# Designing a minibinder for PqqD

A tryptophan sits on a strand of PqqD, coenzyme PQQ synthesis protein D from Bacteroidota, in a patch of hydrophobic side chains bordered by charged ones. This patch is the site for a 63-residue minibinder.

The target sequence is: MKLTQGTLDKLSDILGQSDYIVRYERGNFQSGWCLLESKKVVVLNKYLDLEGKINTLLDLIPQVSIDIDKLTHESQLLYDDIIKKANLIDPA

The starting binder is: DEDESIEEIAVRILLFILYIVNILRREKDEDSEEEIKRIIEDFKKALRAMGLELIIGFKFLVQ

Structure prediction before any mutation:
């Protein structure tokens, strides 16, 4: 996967198409995400570099509910690839 | 307004937990890891008693 702004944008689109709110916040913390009631929030540390932001989203996307029916065709292809790789990374 | 209120509550809870996790990880031992788990579970219990389900995750950078 290329570590580019375009890649970050595509990953963010997957979340946004499922109504996740992505927030960039300053502070002394590591990035994270939460779901509270019906609100879906991802908080990234604003000071993460591009690779850090991409890796955070790659870790988060397999763990959260994604509304596949709302994904564009390109987002669905990317999502399928992410899930496939996540399932293969930990075969042991 | 309630939607905006819940969003801000979620952000604040997440940031608070992430701050606590960052402080406790400075020691990087089994006691710190267990304390983090306990704090998260206590938050989940309190929210569940209020009718709110919290699911939380964060990137753990182990050096």
């Amino acid at each position: 996967m290329k570590l580019t702004q375009g890649t970050l944008d595509k990953l963010s689109d997957i979340l946004g198409q499922s109504d996740y709110i992505v927030r960039y916040e300053r502070g002394n913390f590591q990035s994270g995400w939460c779901l509270l009631e019906s609100k879906k929030v991802v908080v990234l540390n604003k000071y993460l570099d591009l690779e850090g932001k991409i890796n955070t989203l790659l870790d988060l996307i397999p763990q959260v509910s994604i509304d596949i029916d709302k994904l564009t065709h390109e987002s669905q292809l990317l999502y399928d690839d992410i899930i496939k790789k996540a399932n293969l990374i930990d075969p042991a | 307004d309630e939607d905006e209120s819940i969003e801000e509550i979620a952000v604040r809870i997440l940031l608070f937990i992430l701050y606590i996790v960052n402080i406790l990880r400075r020691e990087k031992d089994e006691d710190s890891e267990e304390e983090i788990k306990r704090i998260i579970e206590d938050f989940k219990k309190a929210l569940r008693a209020m009718g709110l389900e919290l699911i939380i995750g964060f990137k753990f950078l182990v050096q």

Every structure and effect here is computed from a model of the complex, and none is measured.

The binder lays its first helix across the patch and pairs a strand with the target's Trp33 and Leu35. All replacements are in the binder, and each mutant is compared with the baseline, the best design so far.

## 1. L54F

Leu54, on the binder's strand, rests against target Cys34 and Leu36. Is L54F likely to make the binder stickier?

Yes, it is predicted to be much stickier, and it becomes the baseline. Phe54 keeps both partners, while binder Val62 gains contact with target Trp33. The broader ring probably covers this hydrophobic spot more fully.

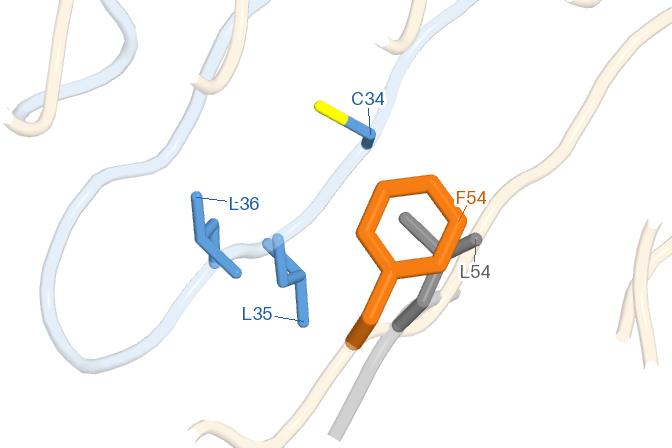
L54F beside target Cys34, Leu35 and Leu36, with the old side chain in gray, the new in orange and the target in blue. Throughout, dashed lines are the polar contacts of just the one model drawn; the discussion ignores those that don't recur across predictions.

## 2. R26Q

Arg26, in the binder's first helix, only grazes target Asn28. Is R26Q favourable or unfavourable for binding?

The prediction is favourable, so Gln26 joins the baseline. It has no lasting contact with the target, though binder Leu15 now reaches target Val43. Any benefit seems indirect, and the contacts leave its cause unclear.

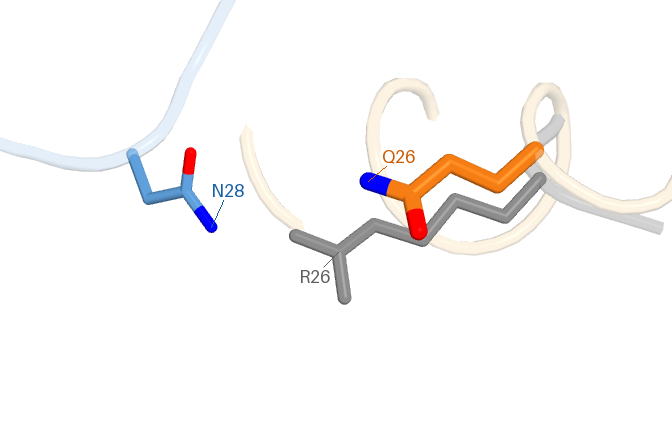
R26Q with target Asn28.

## 3. L15M

The binder's helical Leu15 lies against target Glu25, Phe29 and Val43. Is L15M worth making?

Not for binding, as no real change is expected, and Leu15 stays. Methionine keeps Glu25 and Phe29 but misses Val43. Either hydrophobic side chain seems adequate here.

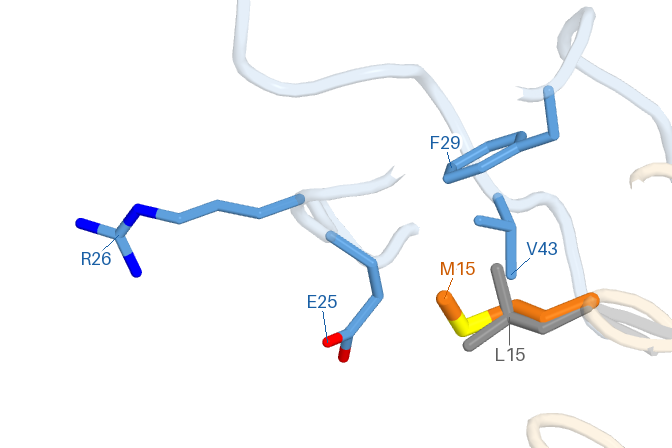
L15M with target Glu25, Arg26, Phe29 and Val43.

## 4. E8D

Glu8 forms a salt bridge from the binder's helix to target Arg23. In the model, does E8D tighten or loosen the complex?

It loosens the modelled complex, so Glu8 stays. Asp8 retains the bridge. Elsewhere, binder Val11 and Lys59 gain target Val43 and Asp59 respectively, while binder Asp3 loses target Lys39. Aspartate's shorter reach and weaker preference for helices may be the cost.

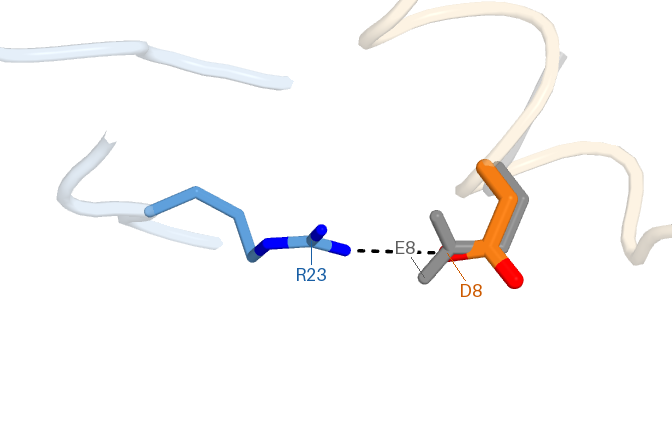
E8D with target Arg23.

## 5. N22Y

Asn22, in the binder's helix, hydrogen-bonds to target Asn28, including its backbone, and touches target Phe29. Is N22Y an upgrade on the baseline?

No, it is a large predicted downgrade and is dropped. Tyr22 leans on both residues but makes neither hydrogen bond. Its long ring may be too bulky beside this target loop.

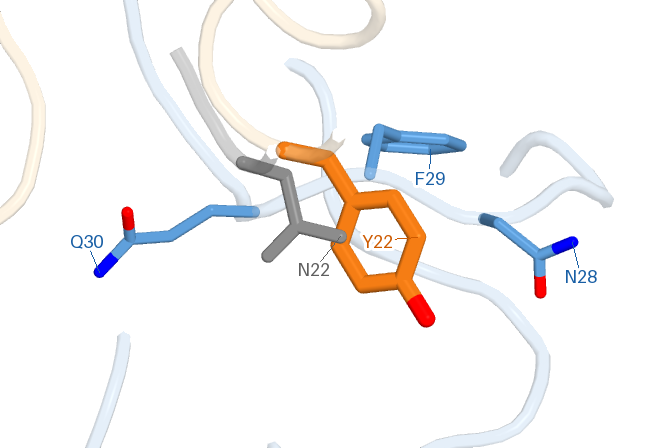
N22Y with target Asn28, Phe29 and Gln30.

## 6. E53H

Glu53, in the loop before the binder's strand, shares a backbone hydrogen bond with target Glu37. Is E53H likely to strengthen the binder's grip?

No, the predicted grip is about the same, and the baseline stands. His53 keeps that bond and adds another backbone-mediated one to Glu37, while binder Lys59 pairs with target Asp59. Because this position works through its backbone, the side chain may matter little.

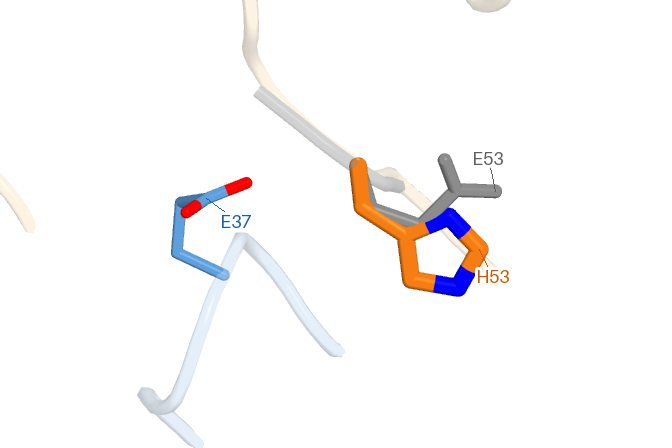
E53H with target Glu37.

## 7. L14R

Leu14 reaches from the binder's helix to target Gly32, Trp33, Cys34 and Val43. Is L14R favourable or unfavourable?

It is predicted to be strongly unfavourable and is discarded. The model cannot place this mutant on the target with confidence, so there are no new contacts to read. Burying a long, charged side chain in a hydrophobic patch is probably too costly.

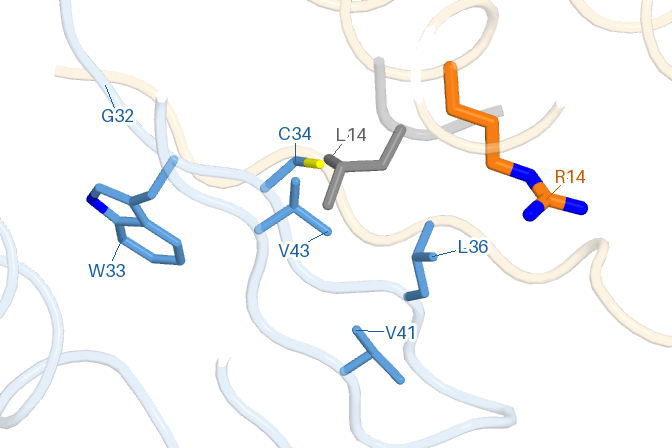
L14R with target Gly32, Trp33, Cys34, Leu36, Val41 and Val43.

## 8. I6Y/F54I/I55V/F58Y

The binder's helical Ile6 touches target Lys39. On its strand, Phe54 covers target Cys34 and Leu36, and Ile55 meets target Trp33 and Leu35. Phe58, in the following loop, has a backbone hydrogen bond to target Gln63. Is I6Y/F54I/I55V/F58Y worth making?

Probably not, since binding is predicted to fall sharply, and none of these is kept. Tyr6 has no steady partner, Ile54 loses Cys34, and Tyr58 merely brushes target Gly32. Val55 keeps its partners and adds target Glu37. Binder Ile9, Leu14 and Leu18 also lose contacts. Giving up the ring at 54 is a plausible contributor, but the four effects cannot be separated.

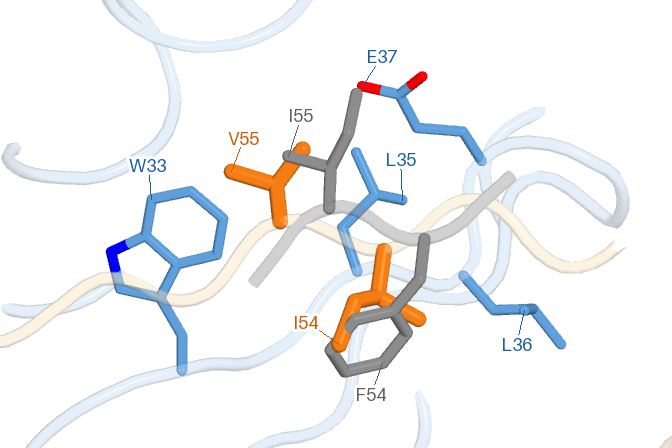
I55V and F54I with target Trp33, Leu35, Leu36 and Glu37, the old binder laid onto the new pose.

## 9. L61F

Leu61, in the binder's final loop, makes only glancing contact with target Gln63. Does L61F tighten or loosen the modelled complex?

It does neither appreciably, so Leu61 stays. Phe61 is just as marginal, although binder Lys59 bridges to target Asp59. The ring apparently has little to press against.

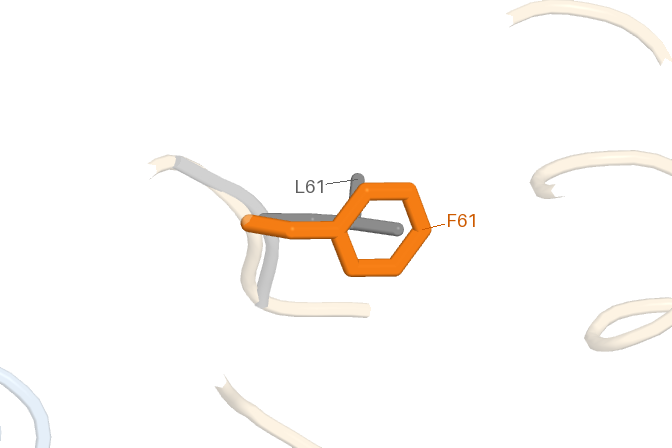
L61F, with no target residue close enough to be drawn.

## 10. E7W

The binder's helical Glu7 touches target Ile21 and forms a salt bridge with target Arg23. Is E7W an upgrade?

No, the model makes it a steep downgrade, and it is left behind. Trp7 contacts target Ile21, Lys39 and Val41 but gives up the bridge. Binder Asn22 gains packing against target Asn28, while binder Phe58 loses its bond to target Gln63. Such distant changes suggest that the large ring disturbs how the binder sits.

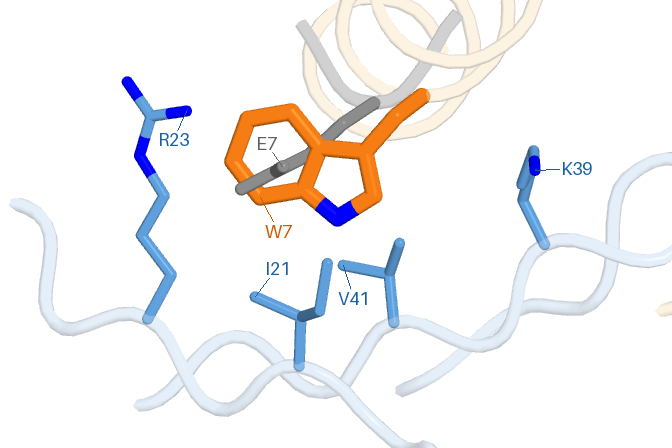
E7W with target Ile21, Arg23, Lys39 and Val41.

## 11. E2R/E7I/Y19E/N22H

Along the binder's helix, Glu2 has no regular partner, Glu7 meets target Ile21 and Arg23, Tyr19 rests on target Asn28, and Asn22 bonds to Asn28 and touches target Phe29. Is E2R/E7I/Y19E/N22H likely to make the binder stickier?

Yes, it is predicted to be stickier, and all four enter the baseline. Arg2 forms a salt bridge with target Glu37, and Ile7 lies against target Ile21 and Lys39. Glu19 touches Phe29, and His22 contacts both Asn28 and Phe29.

No single replacement can take the credit. Still, this mutant lacks both the bridge at 7 and the hydrogen bonds at 22, so neither appears essential. That makes bulk a likelier problem for Trp7 and Tyr22.

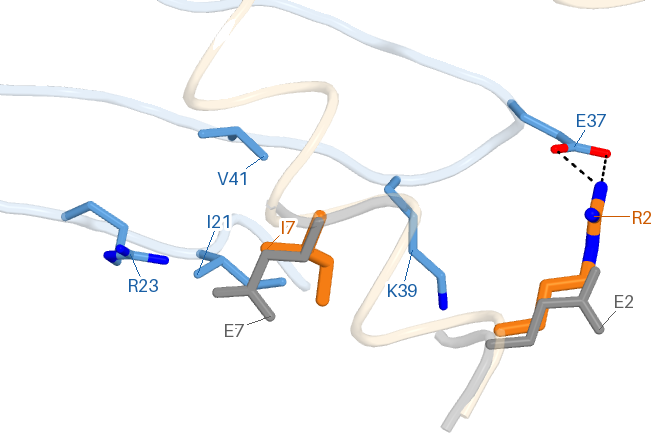
E7I and E2R with target Ile21, Arg23, Glu37, Lys39 and Val41.

## 12. G57Y

Gly57, on the binder's strand, pairs backbone to backbone with target Trp33. Is G57Y favourable or unfavourable?

It is highly unfavourable in the model, so Gly57 stays. Tyr57 keeps the bond and leans on Trp33, but binder Leu18, Ile55 and Phe58 lose their links to target Ser31, Trp33 and Gln63 respectively. Glycine probably leaves room that its neighbours need to sit closely.

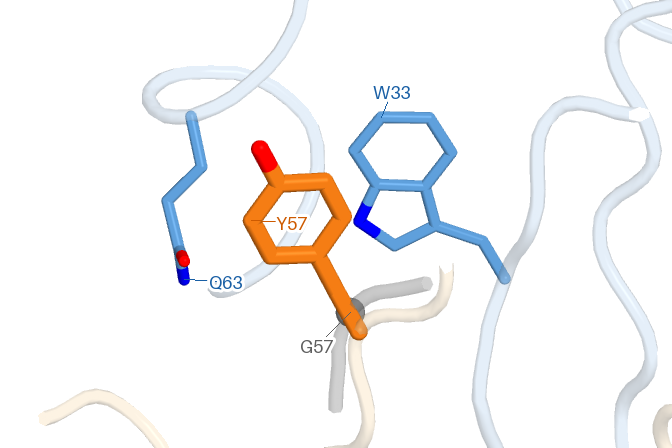
G57Y with target Trp33 and Gln63.

## 13. F58W

The backbone of the binder's loop residue Phe58 hydrogen-bonds to target Gln63. Is F58W worth making?

Probably not, because a large loss of binding is predicted, and Phe58 remains. The bond survives and binder Ile56 settles against target Cys34, but binder Leu18 and Val62 lose target Ser31 and Gln63 respectively. The larger ring may crowd this corner.

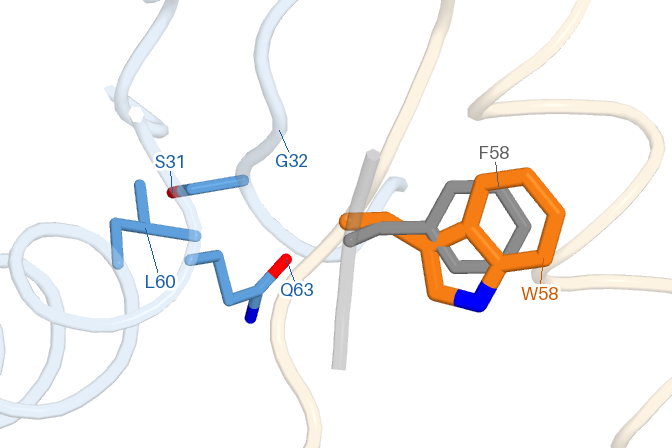
F58W with target Ser31, Gly32, Leu60 and Gln63.

## 14. L52Y

Leu52, in the loop before the binder's strand, touches target Glu37. Does L52Y tighten or loosen the modelled complex?

It leaves the complex about as tight as before and is not adopted. Tyr52 adds target Leu36, and binder Glu53 gains a backbone-mediated bond to Glu37. This edge seems to have room for a ring without rewarding it.

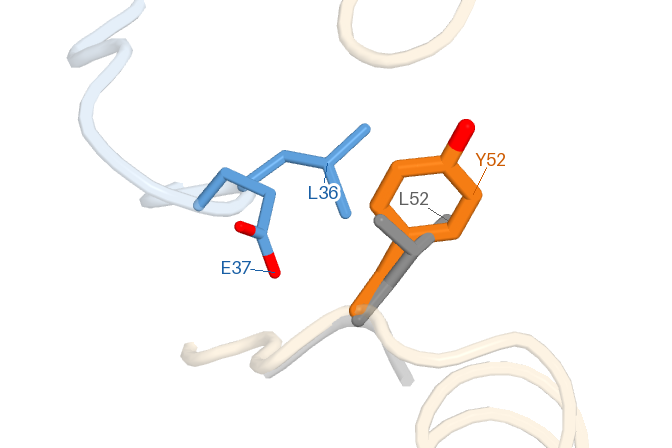
L52Y with target Leu36 and Glu37.

## 15. I55L

Ile55, on the binder's strand, packs against target Trp33 and Leu35 and shares a backbone hydrogen bond with Leu35. Is I55L an upgrade?

No, it is a severe predicted downgrade, and Ile55 stays. The binder shifts, leaving Leu55 without that bond and just skimming target Leu36, and the helix's contacts rearrange too. Isoleucine branches next to the backbone, which favours strands and may hold the pairing in place. Valine, branched in the same way, keeps the pairing in mutant 8, although that mutant fares poorly overall.

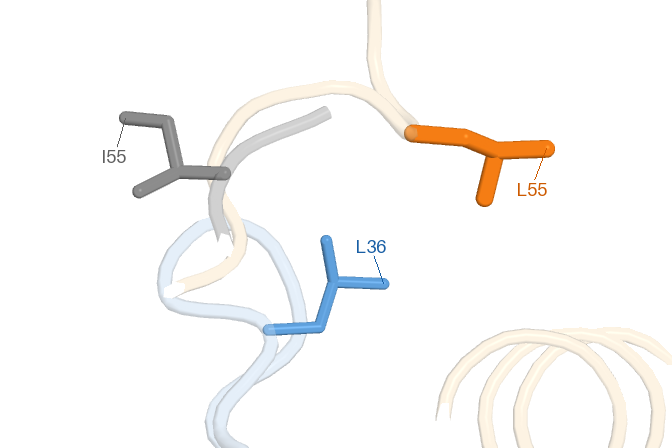
I55L with target Leu36, the old binder laid onto the new pose.

## 16. L14Y/E19K/L52Q/I56A

In the binder's helix, Leu14 covers target Gly32, Trp33, Cys34 and Val43, and Glu19 touches target Phe29. Binder Leu52, in the loop, meets target Glu37, while Ile56, on the strand, grazes Trp33 and Cys34. Is L14Y/E19K/L52Q/I56A likely to make the binder stickier?

No, it is predicted to be far less sticky, and the baseline stands. The model finds no dependable arrangement for the complex. Losing Leu14 is a suspect, given L14R, but the other three replacements could also contribute.

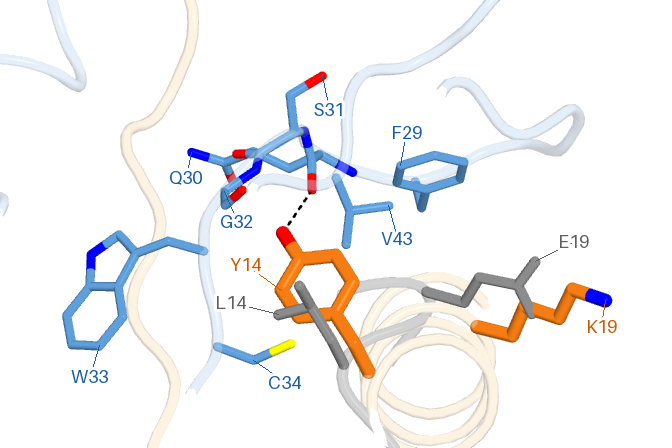
L14Y and E19K with target Phe29, Gln30, Ser31, Gly32, Trp33, Cys34 and Val43.

## What PqqD wants from a binder

The best design is mutant 11, which carries E2R/E7I/Y19E/N22H/R26Q/L54F. Its interface is confidently modelled, and it is predicted to bind far better than the starting binder.

Its sequence is: DRDESIIEIAVRILLFILEIVHILRQEKDEDSEEEIKRIIEDFKKALRAMGLEFIIGFKFLVQ

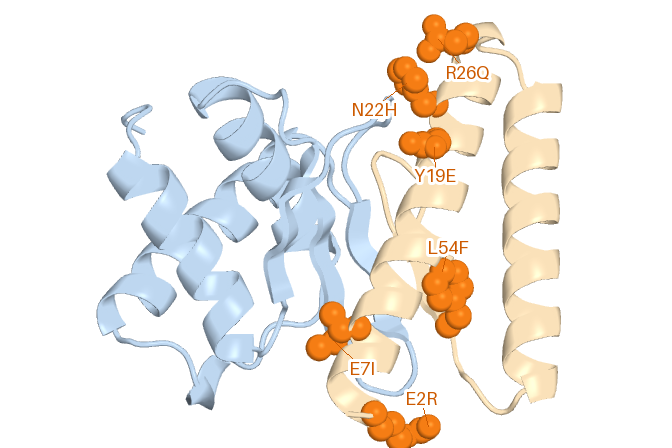
The final complex, with the target in pale blue, the binder in pale orange and the side chains that differ from the start as orange spheres.

The predictions favour a hydrophobic centre beside a paired strand. In the binder's helix, Leu14 covers target Gly32, Trp33, Cys34 and Val43, while Leu15 and Leu18 meet target Phe29. Methionine also serves at 15. On the strand, the model prefers phenylalanine at 54 against target Cys34 and Leu36, isoleucine at 55 and glycine at 57, with backbone bonds to target Trp33, Leu35 and Glu37.

Around the rim, binder Arg2, Asp3, Glu8 and Arg12 complement target Glu37, Lys39, Arg23 and Glu25 respectively, and glutamate is preferred to aspartate at 8. Gln26 is favoured over arginine, while Arg2, Ile7, Glu19 and His22 are supported only as a group.

The predictions argue against arginine at binder position 14, leucine at 55, tryptophan at 7 or 58, and tyrosine at 22 or 57. The rings tried at 52, 53 and 61 are tolerated but bring no expected gain.